Q: The target is signal peptidase I from the Parcubacteria group, possibly just one domain of it: MFFPIARFVVDGKSMQPTFQEGEHLLINKLLYKIKKPQKGDIIVLRDPRDKQRLLLKRVFEIQKDKLEVISDNIDGNDSRTFGPVNIESVVGKVFFRY

The starting binder is a nanobody, numbered sequentially along its chain: EVQLVESGGGLVQPGGSLRLSCAASDYTGSTYNVGWYRQAPGKGREFVAAIFGESDIHYADSVKGRFTISRDNSKNTVYLQMNSLRAEDTAVYYCAAVLRLPRPGYYWGQGTQVTVSS

Where does it sit?

A: It covers target strands carrying R58, F60 and I70, and loops carrying P17, D72, I74 and R80. Every structure and binding outcome here is a computed prediction, not a measurement.

Q: In the binder's CDR1, N33 hydrogen-bonds to target D72. True or false: N33K would outperform the starting design.

A: False, it is predicted to underperform badly, with no reliable pose. Lysine complements aspartate in charge, but may be too long for this spot.

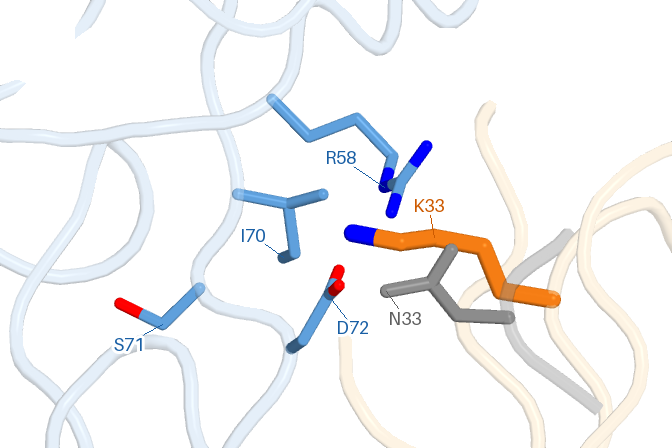
N33K near target R58 and D72, with the old side chain gray, the new one orange and target residues blue. Dashes in these pictures mark polar contacts in a single prediction; the text goes by what most predictions agree on, which may be fewer bonds.

Q: Y106 in CDR3 rests against target I70, I74 and R80 and hydrogen-bonds to the backbone of S71 and D72. What does Y106L do to binding?

A: It greatly weakens predicted binding, leaving the pose uncertain. Leucine's side chain cannot hydrogen-bond, which may matter beside exposed backbone.

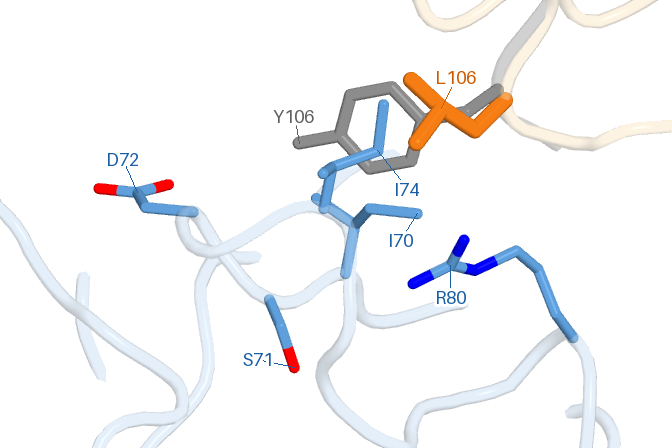
Y106L beside target I70, S71, D72, I74 and R80.

Q: F52 in CDR2 lies against target P17 and D72. Where does F52S land relative to the current lead, still the starting design?

A: Far below it, with no dependable predicted complex. Aromatic rings pack well on proline, and serine probably leaves that surface uncovered.

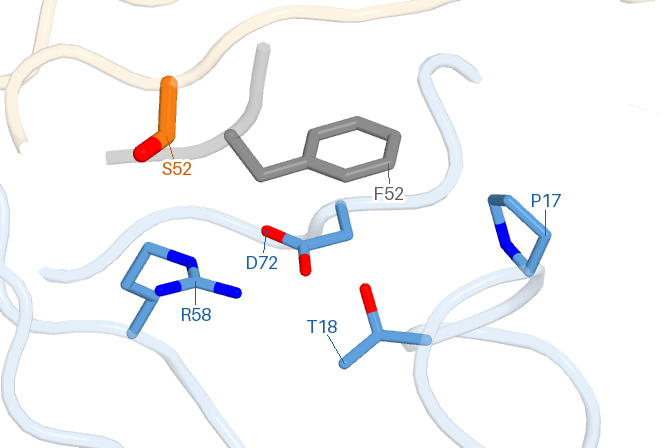
F52S near target P17 and D72.

Q: Y32 in CDR1 touches target F60 and hydrogen-bonds to the backbone of G40 and V59. Will the target be bound less tightly after Y32R?

A: Yes, much less tightly by prediction, and no clear pose emerges. Arginine may be unwelcome near the target's positive K39 and R58.

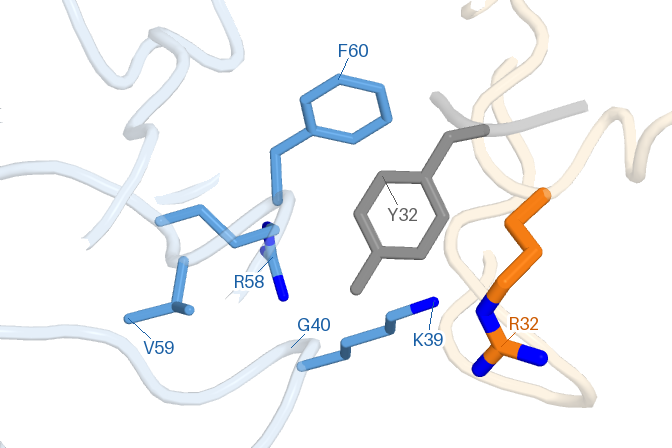
Y32R among target K39, G40, R58, V59 and F60.

Q: Is Y106S, replacing the tyrosine that meets the target's I70–I74 stretch and R80, expected to enhance or reduce affinity?

A: It is expected to enhance it, and this mutant becomes the current lead. S106 touches target I74 and hydrogen-bonds to R80. Binder N33 gains a bond to the target's S71 backbone, and binder P104 reaches target F60 and E68. Serine, like tyrosine and unlike leucine, offers a hydroxyl, so hydrogen bonding may count for more than bulk.

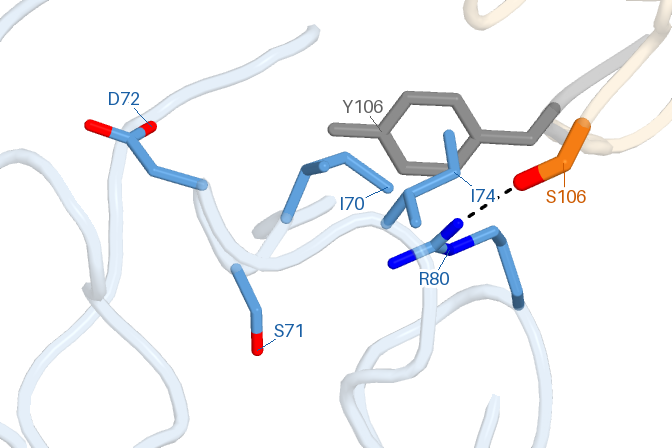
Y106S beside target I74 and R80.

Q: Y32 keeps its backbone bonds and now meets target K39, R58 and F60. In CDR3, L99 grazes target F60 and R103 bonds to the R80 backbone. True or false: Y32N with L99V and R103S would beat the current lead.

A: False, it is predicted to fall far short, without a trustworthy pose. Lost packing at 32 or the lost bond at 103 could contribute, but the substitutions cannot be separated.

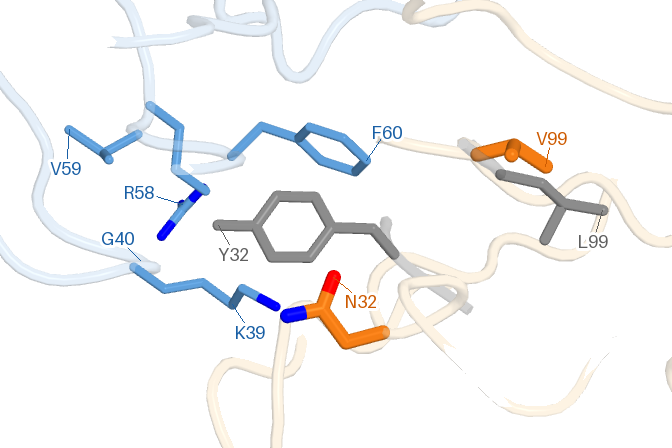
Y32N and L99V near target K39, R58 and F60.

Q: P104 in CDR3 contacts target F60, E68, I70 and R80. What does P104L do alongside Y32D and F52L, which replace the rings on target F60 and P17?

A: Together they sharply weaken predicted binding, and the pose is unresolved. Removing two rings may cost too much packing, though no single substitution can be blamed.

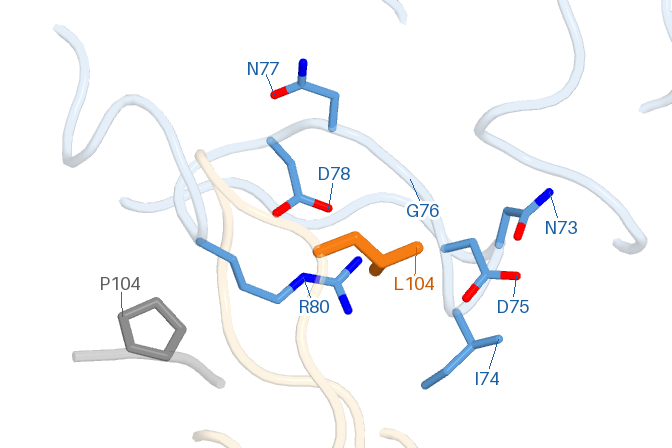
P104L near target I74, D78 and R80.

Q: G53 in CDR2 brushes target G40 and R58, V98 in CDR3 sits on F60 and I70, and F52 covers P17. Where does the F52S, G53Y, V98L mutant land?

A: Far below the current lead, with no convincing predicted pose. F52S was already damaging alone, so this says little about the two larger side chains.

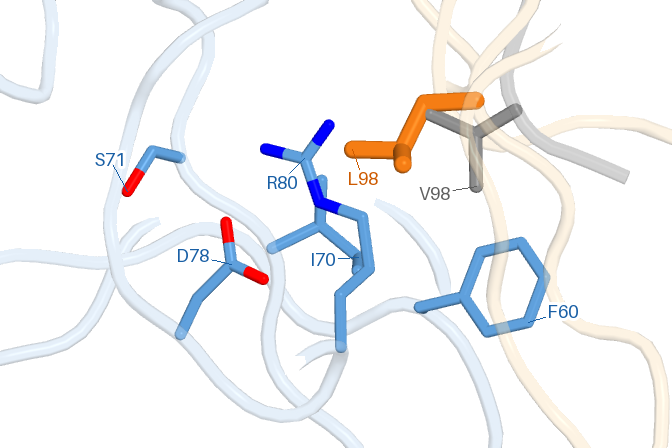
V98L beside target F60, I70 and R80.

Q: Will the target be bound less tightly after Y32H, which puts a smaller ring against its K39, R58 and F60?

A: Yes, far less tightly in the prediction, which finds no firm pose. Histidine is more polar and may cover this patch poorly; a ring alone is apparently not enough.

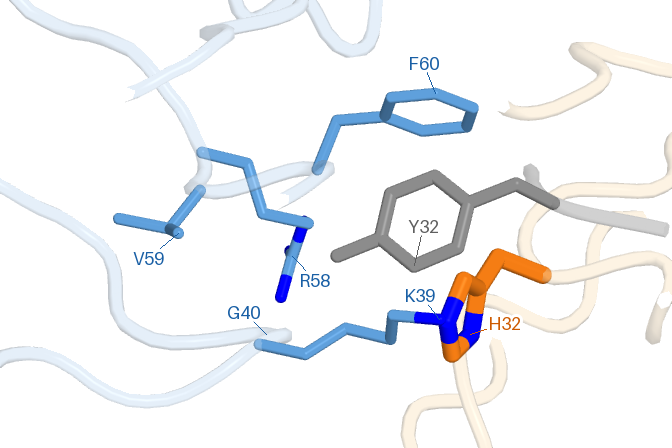
Y32H among target K39, R58 and F60.

Q: R100 in CDR3 leans on target F60 and forms a salt bridge with E68. Is R100L expected to enhance or reduce affinity?

A: It is expected to reduce it greatly, with the placement left uncertain. Leucine could suit F60 but cannot pair with glutamate, suggesting that the charge matters.

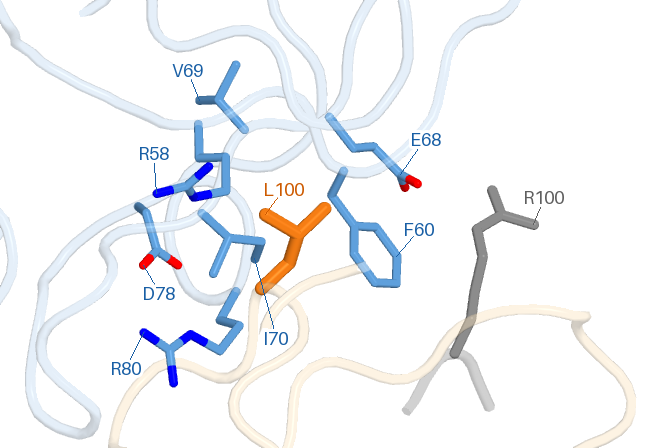
R100L near target F60 and E68.

Q: True or false: Y32Q, R100N and R103H together, changing the partners of target F60, E68 and the R80 backbone, would outperform the current lead.

A: False, they are predicted to do much worse, yielding no reliable complex. The salt-bridging arginine is gone again, although the other substitutions may share the cost.

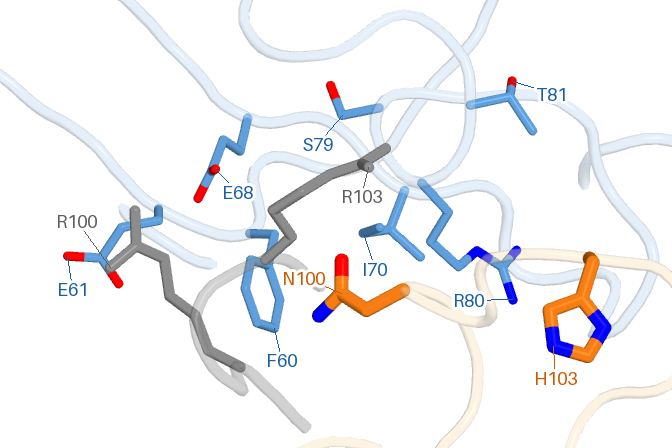
R103H and R100N near target F60, E68 and R80.

Q: What does F52W, enlarging the ring against target P17 and D72, do to binding?

A: It weakens predicted binding severely, and the pose is doubtful. With serine also unfavorable, the space seems to fit phenylalanine closely.

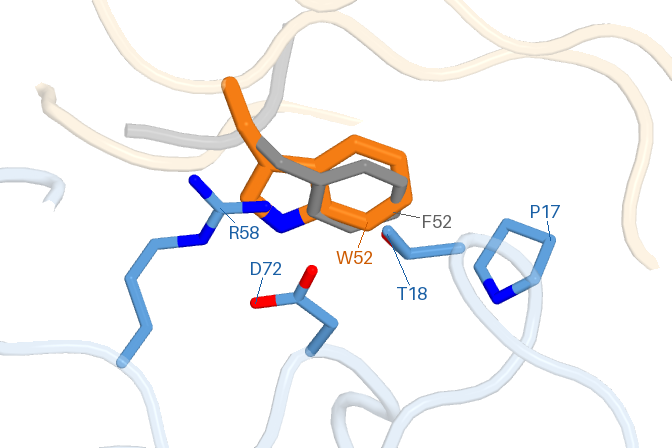
F52W beside target P17, R58 and D72.

Q: G53 skims target G40 and R58, P104 meets F60, E68, I70 and R80, and S106 touches I74 and bonds to R80. Where does G53N with P104L and S106R land?

A: Far below the current lead in predicted binding. N53 still makes little contact, L104 misses target I70, and R106 brings positive charge close to target R80. Binder F52 trades target P17 for R58, and binder R100 leaves target F60. Repulsion at 106 is a plausible cause, but is not isolated.

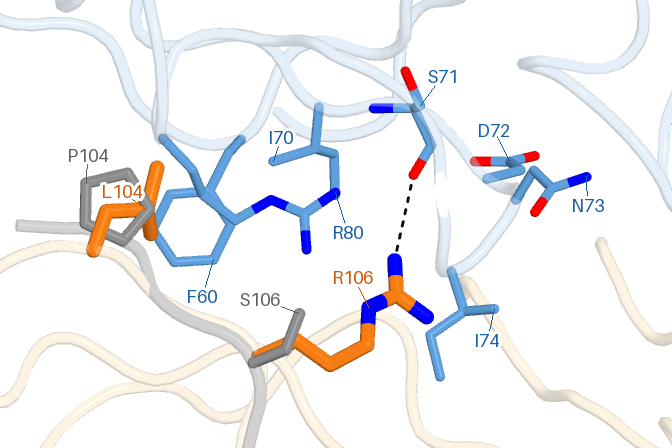
P104L and S106R near target F60, I74 and R80.

Q: D56 in CDR2 forms a salt bridge with target R58, which Y32 and, lightly, G53 also touch. Will the target be bound less tightly after Y32F, G53N and D56F?

A: Yes, predicted binding is much looser, with no settled pose. The mutant gives up both the tyrosine hydroxyl and the charge facing target R58, and their effects cannot be told apart.

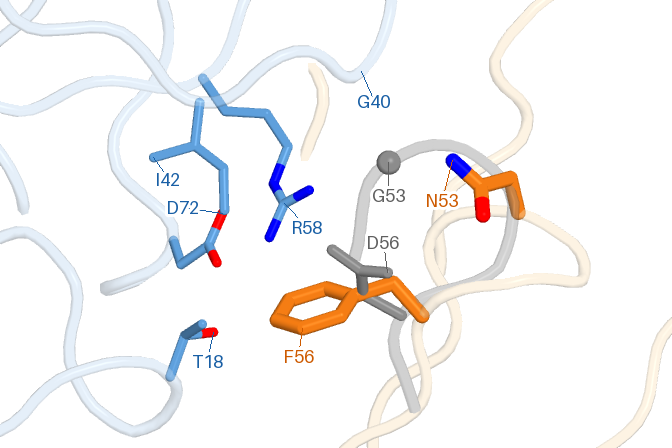
D56F and G53N near target G40 and R58.

Q: H58 in the binder's CDR2 touches target P17, Y32 bonds to the G40 and V59 backbone, and P104 rests by F60 and I70. Are Y32V, H58K and P104L together expected to enhance or reduce affinity?

A: They are expected to enhance it, and all three pass into the current lead. V32 loses the backbone bonds but contacts target K39, R58, F60 and I70. Binder K58 reaches target P17 and T18, despite lying near the like-charged R97. L104 meets target F60, E68, S79 and R80. Nonpolar packing may make up for the lost bonds, but no substitution earns the credit alone. P104L also appeared in two poor mutants, so context seems important.

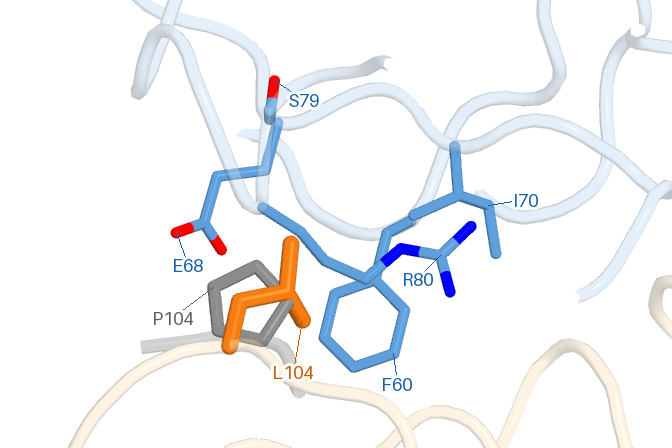
P104L beside target F60, E68, S79 and R80.

Q: S106 now touches target I74 and hydrogen-bonds to its backbone and to R80. True or false: S106Y, restoring the original residue, would outperform the current lead.

A: True, it is predicted to outperform it, and is carried forward. Tyrosine again packs against target I70, I74 and R80 and bonds to the S71 and D72 backbone. Binder E54 gains a salt bridge to target K39, while binder V32 and N33 lose contact with target I70, and N33 its bond to S71. The preference at 106 has reversed, presumably because of the intervening substitutions, though the contacts do not show how.

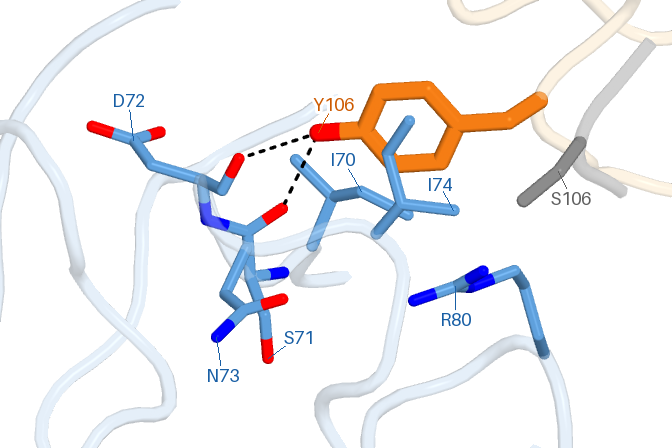
S106Y beside target I70, S71, D72, I74 and R80.

Q: N33 bonds to target D72, F52 covers P17 and D72, and Y106 spans I70, I74 and R80. What do N33L, F52L and Y106G do to binding?

A: They greatly weaken predicted binding, and the nanobody shifts. Both leucines touch target D72 with no side-chain hydrogen bond to offer, and G106 scarcely reaches target R80. The salt bridges to target K39 and R58 disappear. New contacts with I70 and I74 apparently cannot offset these combined losses.

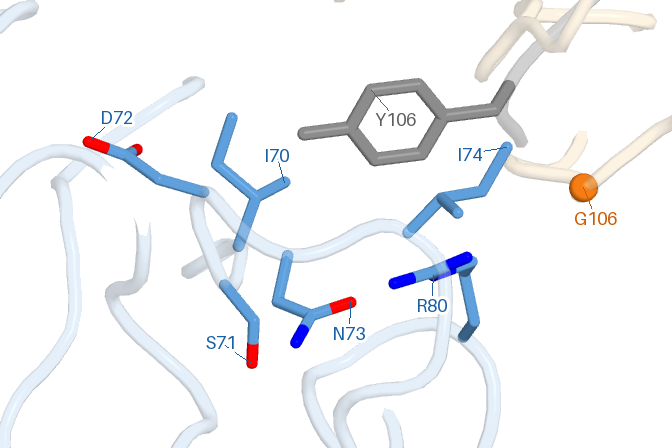
Y106G near target I70, I74 and R80.

Q: Where does F52D, replacing the ring on target P17 and D72, land relative to the current lead?

A: Far below it, with no credible predicted pose. Aspartate likely loses the proline packing and repels target D72.

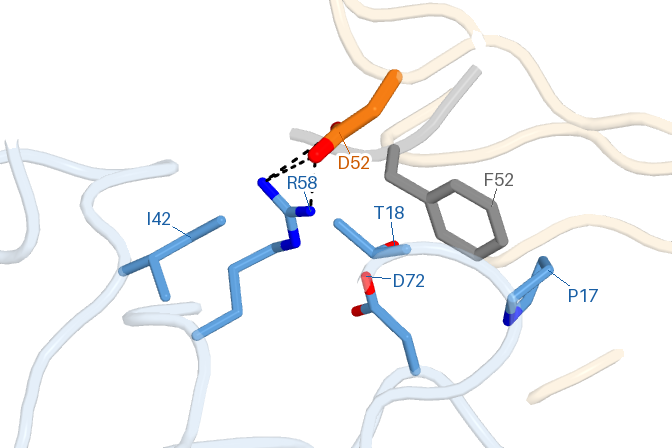
F52D near target P17, R58 and D72.

Q: Which design is best overall?

A: The one with Y32V, H58K and P104L, and tyrosine back at 106. It is predicted to bind far better than the start, with a confidently modelled interface.

Its sequence is: EVQLVESGGGLVQPGGSLRLSCAASDYTGSTVNVGWYRQAPGKGREFVAAIFGESDIKYADSVKGRFTISRDNSKNTVYLQMNSLRAEDTAVYYCAAVLRLPRLGYYWGQGTQVTVSS

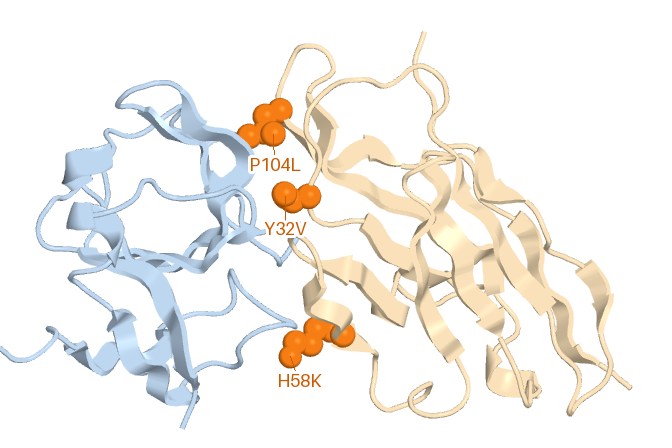
The final complex, with the target pale blue, the binder pale orange and side chains that differ from the start as orange spheres.

Q: What does this target want from a binder?

A: The predictions favor nonpolar cover for target F60 and I70, supplied by binder V32, V98 and L104, and phenylalanine at binder 52 against target P17. Around target S71, D72 and R80 they favor hydrogen bonding, from N33 and a hydroxyl at 106: serine in the starting context, tyrosine in the final one. Charge pairs complete the site, with binder R100 facing target E61 and E68, D56 facing R58 and E54 facing K39, though only R100 is tested alone.

They disfavor serine, aspartate or tryptophan at 52, lysine at 33, leucine at 100 or 106, and arginine or histidine at 32. The gain from V32, K58 and L104 is supported only as a set, so the predictions favor keeping those three together.